# Antibody substitutions at a strand-and-loop surface of a DUF3090 family protein

The surface covered by the binder consisted of several β-strands and neighbouring loops, in which tyrosines lay among charged side chains. It belonged to a DUF3090 family protein from Chloroflexota, possibly a single domain of it, and the binder was an antibody Fv. All structures and changes in binding were computational predictions, unconfirmed by measurement.

Target sequence: MVNFDNELNKVEYIKPMTSGEPGNRIFSIELYTIQKSYKIFVEKEQLISVSEYIIKNLYNINIPKADVGENKEDLDYIDEEIKSNNIQIEIHNNNKIFIIYFREETETEIYNKLKINLNFNQALFFAKSSLELASKGRPLCKLCYRPMNENDKSDFSPNICINCPRKNGHYKQ

Starting antibody: VH: QVQLLESGAELARPGASVKLSCKASGYTFTRSAMQWVRQRPGQGLEWIGAIIVEYGLTRYSQKFKGKATLTADTSSSTASMQLSSLASEDSAVYYCARLTKTKSYWGQGTSVTVSS VL: DIQMTQSPSSLSASLGGKVTITCKANQDISNKLAWYQHKPGKGPRLLIYYASNLASGISSRFSGSGSGRDYSFSISNLEPEDAATYYCLQKHEMLLTFGGGTKLEIK

Residues were numbered sequentially along each chain. Each design was built on, and compared with, the best one so far, termed the template.

## 1. Light-chain p.Ser30Asp and p.His92Tyr

The interaction made by the light-chain p.Ser30Asp and p.His92Tyr variant was predicted to gain strength over the starting antibody. In CDR-L3, Tyr92 both hydrogen-bonded to and packed against target Lys36, as histidine had done. Position 30 in CDR-L1 made no lasting contact as either residue. Nearby, light-chain Lys32 acquired a salt bridge to target Glu80, while light-chain Met94 lost contact with target Ser37. The larger ring may have suited the lysine's hydrocarbon stem, but neither substitution could be credited alone. Both entered the template.

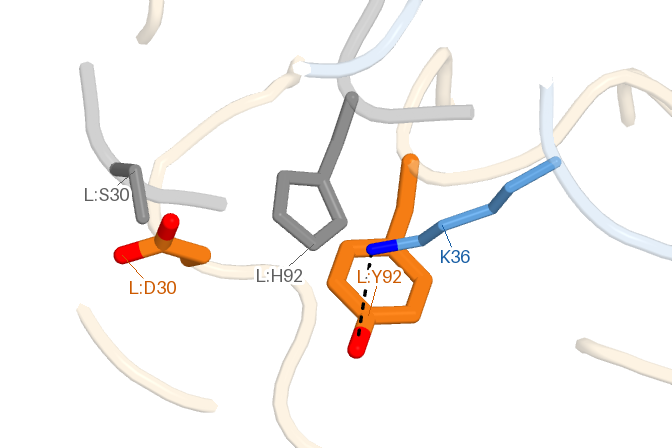
Light-chain p.Ser30Asp and p.His92Tyr are shown with target Lys36, with old side chains in gray, new ones in orange and target residues in blue. Throughout, dashed lines are the polar contacts of just the one model drawn; the discussion ignores those that don't recur across predictions.

## 2. Heavy-chain p.Ile52Glu

In the heavy-chain p.Ile52Glu variant, predicted recognition of the target was far poorer than in the template. Ile52 in CDR-H2 had rested against target Tyr32 and Tyr77, whereas the variant could not be placed reliably. A carboxylate is costly to remove from water and probably made a poor partner for two aromatic rings. Isoleucine was retained.

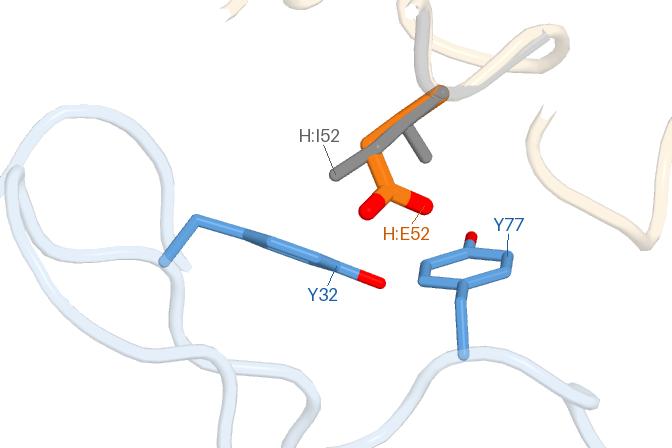
Heavy-chain p.Ile52Glu is overlaid on the earlier pose with target Tyr32 and Tyr77.

## 3. Heavy-chain p.Leu57Asn

Swapped into the template, heavy-chain p.Leu57Asn severely impaired modelled binding. Leu57, also in CDR-H2, had lain against target Tyr32, and with asparagine no dependable binding arrangement emerged. Because the two side chains are similar in size, the loss suggested that this tyrosine needed a nonpolar neighbour. The template was unchanged.

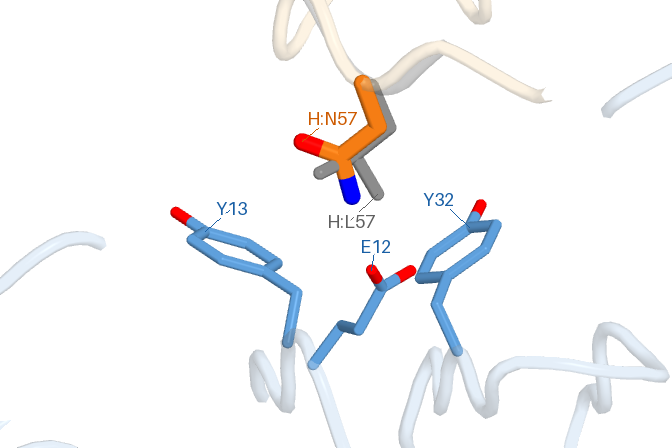
Heavy-chain p.Leu57Asn is overlaid on the earlier pose with target Glu12, Tyr13 and Tyr32.

## 4. Heavy-chain p.Arg98Thr and p.Thr100Ile

The heavy-chain pair p.Arg98Thr and p.Thr100Ile was predicted to bind much more loosely than the template. Both CDR-H3 residues had engaged target Asp76, Arg98 through a salt bridge and Thr100 through packing. The variant's position on the target was uncertain. It had lost a positive charge and placed a wholly nonpolar side chain where threonine had met the aspartate, but these effects could not be separated. Neither substitution was kept.

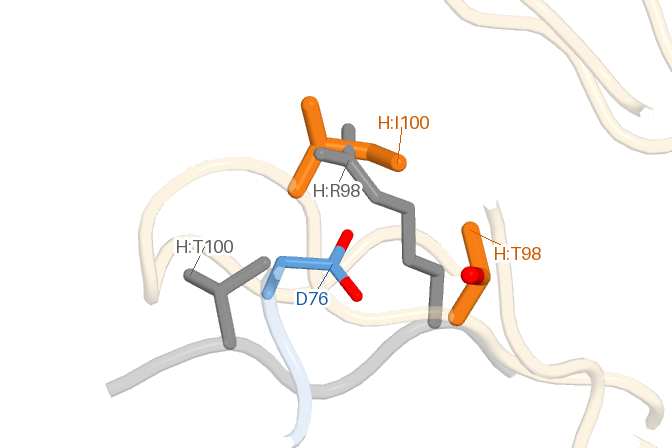
Heavy-chain p.Arg98Thr and p.Thr100Ile are overlaid on the earlier pose with target Asp76.

## 5. Heavy-chain p.Thr28Lys

The heavy-chain p.Thr28Lys variant roughly kept the template's computed binding strength. Thr28 in CDR-H1 had touched and hydrogen-bonded to target Glu73. Lysine preserved the touch but lost the hydrogen bond and, despite its opposite charge, formed no salt bridge. This contact therefore seemed to contribute little, and threonine stayed.

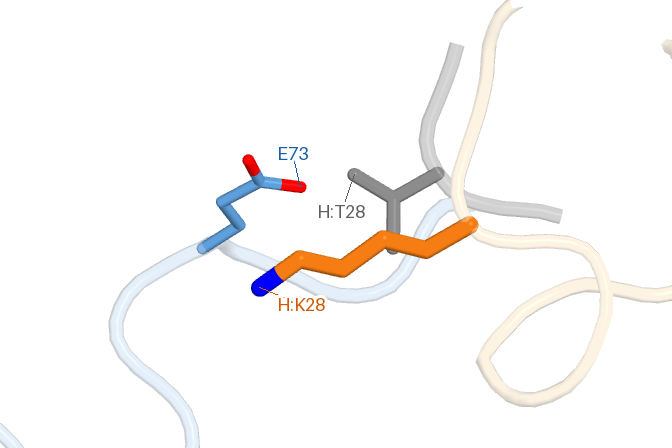
Heavy-chain p.Thr28Lys is shown with target Glu73.

## 6. Heavy-chain p.Leu99Phe and light-chain p.Lys32Arg

With heavy-chain p.Leu99Phe and light-chain p.Lys32Arg, modelled recognition fell far below that of the template. Leu99 in CDR-H3 had only grazed target Asp76. Lys32 in CDR-L1 had bonded to the backbone of target Asp79 and paired with Glu80, while lying near the like-charged target Lys36. No trustworthy complex was obtained for the variant. Both replacements were bulkier, so crowding was plausible, although it could not be assigned to either. Both were discarded.

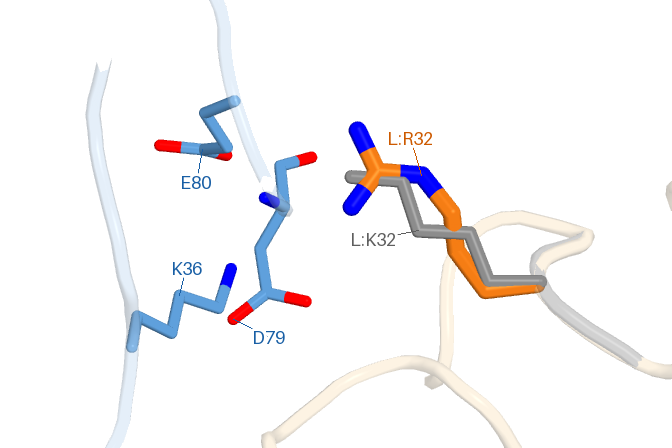
Light-chain p.Lys32Arg is overlaid on the earlier pose with target Lys36, Asp79 and Glu80.

## 7. Light-chain p.Tyr92Glu

Introducing light-chain p.Tyr92Glu greatly impaired predicted binding. Tyrosine's packing and hydrogen bond with target Lys36 disappeared, and glutamate found no stable partner. Light-chain Lys32 also lost its bond to the backbone of target Asp79. Since histidine and tyrosine had both engaged Lys36, a polar ring appeared to serve better here than a complementary charge. Tyr92 remained.

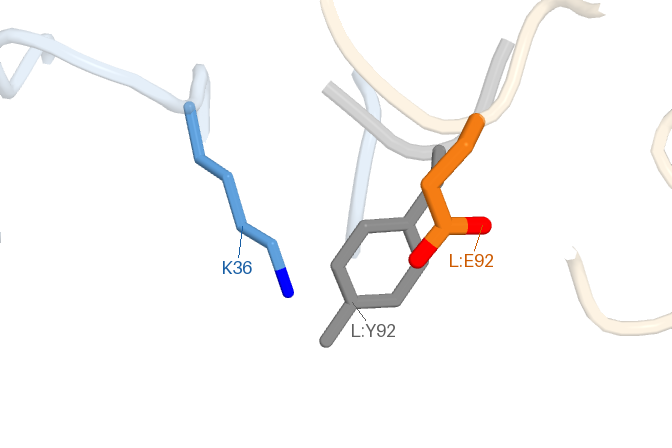
Light-chain p.Tyr92Glu is shown with target Lys36.

## 8. Heavy-chain p.Ile52Val and p.Tyr55Arg

Heavy-chain p.Ile52Val with p.Tyr55Arg gave a complex expected to be far looser than the template's. In CDR-H2, Ile52 had contacted target Tyr32 and Tyr77, while Tyr55 had packed against target Tyr13, Lys15 and Tyr32 and hydrogen-bonded to Glu30. The variant adopted no convincing pose. Valine may have covered too little of the tyrosines, or arginine may have exchanged ring packing for repulsion from Lys15. The pair was not adopted.

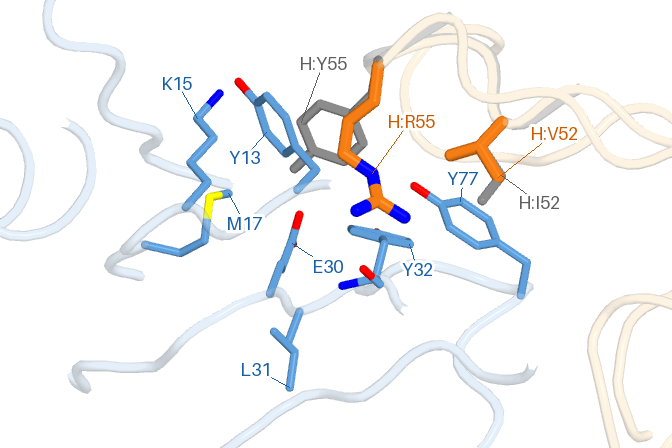
Heavy-chain p.Ile52Val and p.Tyr55Arg are overlaid on the earlier pose with target residues including Tyr13, Lys15, Glu30, Tyr32 and Tyr77.

## 9. Heavy-chain p.Arg98Glu

The interaction made by the heavy-chain p.Arg98Glu variant was computed to be about as strong as the template's. The salt bridge to target Asp76 vanished without replacement, as did the contacts of heavy-chain Thr28 with target Glu73. Tolerance of a charge reversal implied that the bridge was dispensable. The loss in design 4 therefore probably arose from Ile100, Thr98 or their combination, rather than from the missing charge alone. Arg98 was left in place.

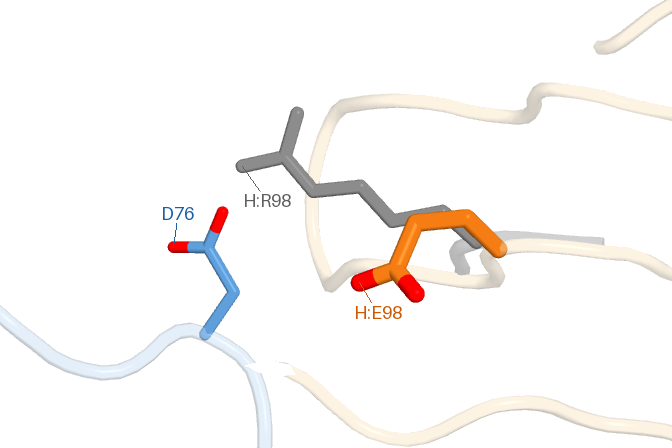
Heavy-chain p.Arg98Glu is shown with target Asp76.

## 10. Heavy-chain template with light-chain p.Glu93Asn

In the light-chain p.Glu93Asn variant, predicted recognition was poorer than in the template. Glu93 in CDR-L3 had only brushed target Gln35, Lys36 and Asp79, whereas asparagine packed against Lys36. However, the adjacent light-chain Met94 lost its backbone hydrogen bond to target Gln35, and heavy-chain Glu54 came near the like-charged target Asp67. A small shift in how the antibody sat may have outweighed the new contact. Glutamate was kept.

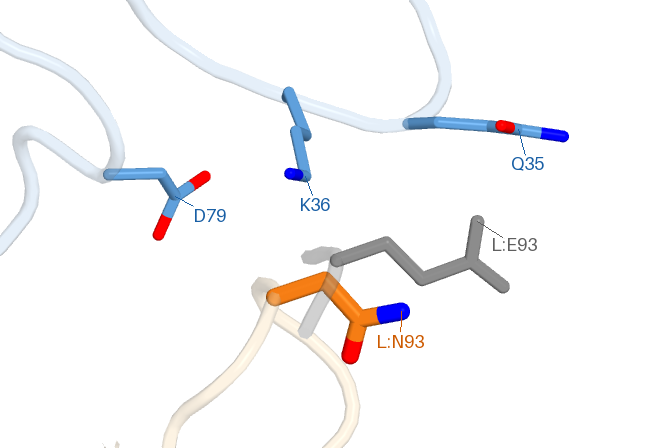
Light-chain p.Glu93Asn is shown with target Gln35, Lys36 and Asp79.

## 11. Heavy-chain p.Leu57Ile

Placed in the template, heavy-chain p.Leu57Ile boosted modelled binding. Isoleucine maintained leucine's contact with target Tyr32 and also packed against target Glu12. Elsewhere, light-chain Glu93 gained packing and a hydrogen bond with target Gln35. Unlike asparagine, isoleucine preserved the position's hydrophobic character, and its branching nearer the backbone apparently fitted these strands better. This design became the template.

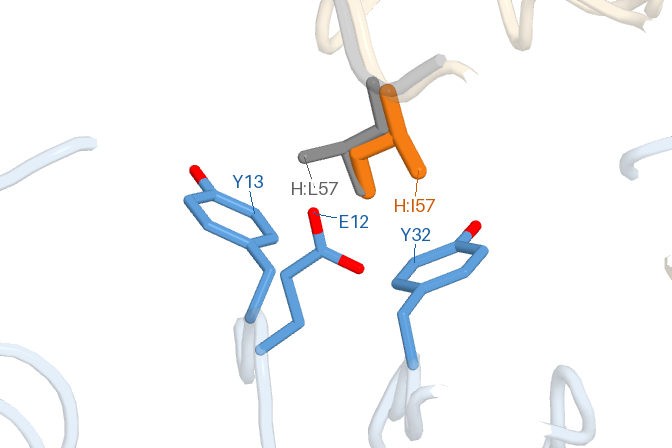
Heavy-chain p.Leu57Ile is shown with target Glu12, Tyr13 and Tyr32.

## 12. Light-chain p.Leu96Arg

Light-chain p.Leu96Arg was predicted to bind more tightly than the template. Leu96 in CDR-L3 had made no persistent contact, but arginine reached target Tyr77 and formed a salt bridge with Asp79. Heavy-chain Gln35 and Ala50 also came to lie against Tyr77, and the heavy-chain Ala33 backbone bonded to target Asp76. Arginine's length and charge evidently suited a loop presenting a ring near a carboxylate. The substitution was carried forward.

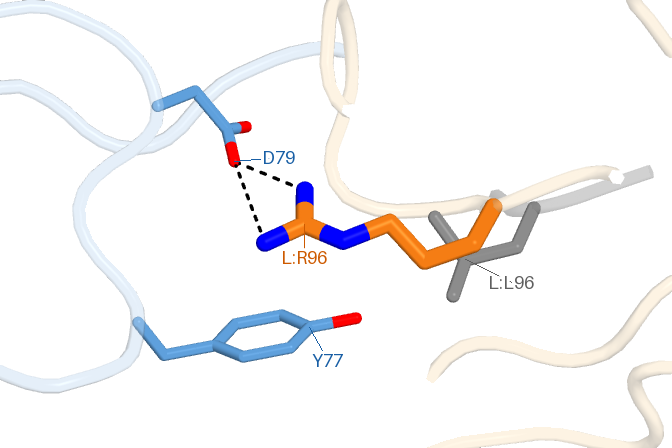
Light-chain p.Leu96Arg is shown with target Tyr77 and Asp79.

## 13. Heavy-chain p.Ile57Arg

The heavy-chain p.Ile57Arg variant lost a great deal of computed binding strength against the template. Arginine gave up the packing on target Glu12 and Tyr32 and instead paired with target Asp79, suggesting a displaced antibody. Heavy-chain Ile52 also left target Tyr32, heavy-chain Tyr55 left target Lys15, and light-chain Tyr92 stopped packing against target Lys36. One salt bridge apparently could not compensate for these losses, and Ile57 stayed.

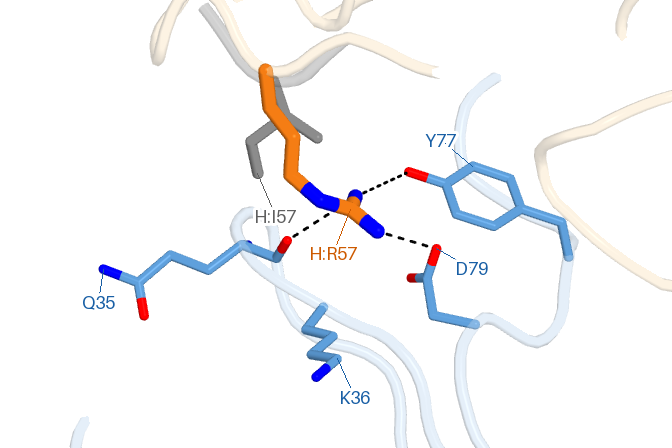
Heavy-chain p.Ile57Arg is shown with target Gln35, Lys36, Tyr77 and Asp79, with the earlier binder overlaid on the new pose.

## 14. Heavy-chain p.Ser32Leu

With heavy-chain p.Ser32Leu, modelled recognition was poorer than in the template. Both serine and leucine at this CDR-H1 position made only slight contact with target Asp76. Heavy-chain Tyr27 gained contacts with target Glu73 and Asp74, while heavy-chain Glu54 approached the like-charged target Glu30. That repulsion may have contributed, but the contacts offered no clear explanation. Serine was retained.

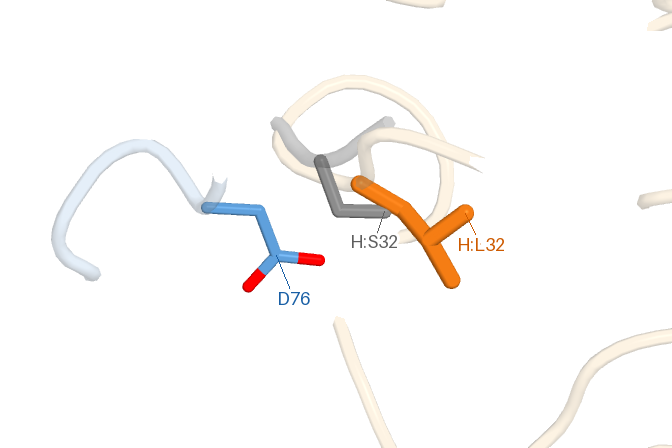
Heavy-chain p.Ser32Leu is shown with target Asp76.

## The preferred design and the target's requirements

Design 12 was the best overall, combining heavy-chain p.Leu57Ile with light-chain p.Ser30Asp, p.His92Tyr and p.Leu96Arg. It was predicted to bind far better than the starting antibody, through a confidently modelled interface.

Final antibody: VH: QVQLLESGAELARPGASVKLSCKASGYTFTRSAMQWVRQRPGQGLEWIGAIIVEYGITRYSQKFKGKATLTADTSSSTASMQLSSLASEDSAVYYCARLTKTKSYWGQGTSVTVSS VL: DIQMTQSPSSLSASLGGKVTITCKANQDIDNKLAWYQHKPGKGPRLLIYYASNLASGISSRFSGSGSGRDYSFSISNLEPEDAATYYCLQKYEMLRTFGGGTKLEIK

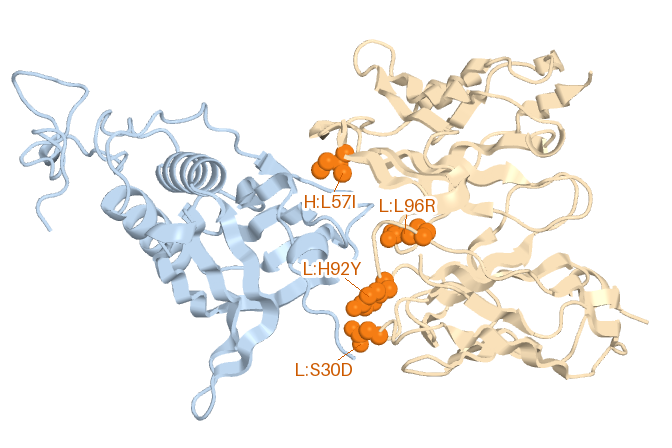
The final complex is shown with the target in pale blue, the binder in pale orange and side chains differing from the start as orange spheres.

The predictions favored hydrophobic cover for target Tyr32 and Tyr77, supplied by isoleucines at heavy-chain positions 52 and 57. Heavy-chain Tyr55 extended this patch along the strands, although it was never varied alone. Around it, heavy-chain Arg31, Glu54 and Arg59 paired with target Glu30, Lys15 and Glu12, respectively, and their contributions remained untested. In the light chain, the models favored a polar ring at position 92 against target Lys36, glutamate at 93 beside target Gln35, and arginine at 96 reaching target Tyr77 and Asp79.

Heavy-chain positions 28 and 98 tolerated some change. The predictions argued against a carboxylate at heavy-chain 52 or light-chain 92, polar or charged residues at heavy-chain 57, and leucine at heavy-chain 32. Overall, they favored charge pairing where it added to the packing around the target's tyrosines and Lys36, and disfavored it where that packing was sacrificed.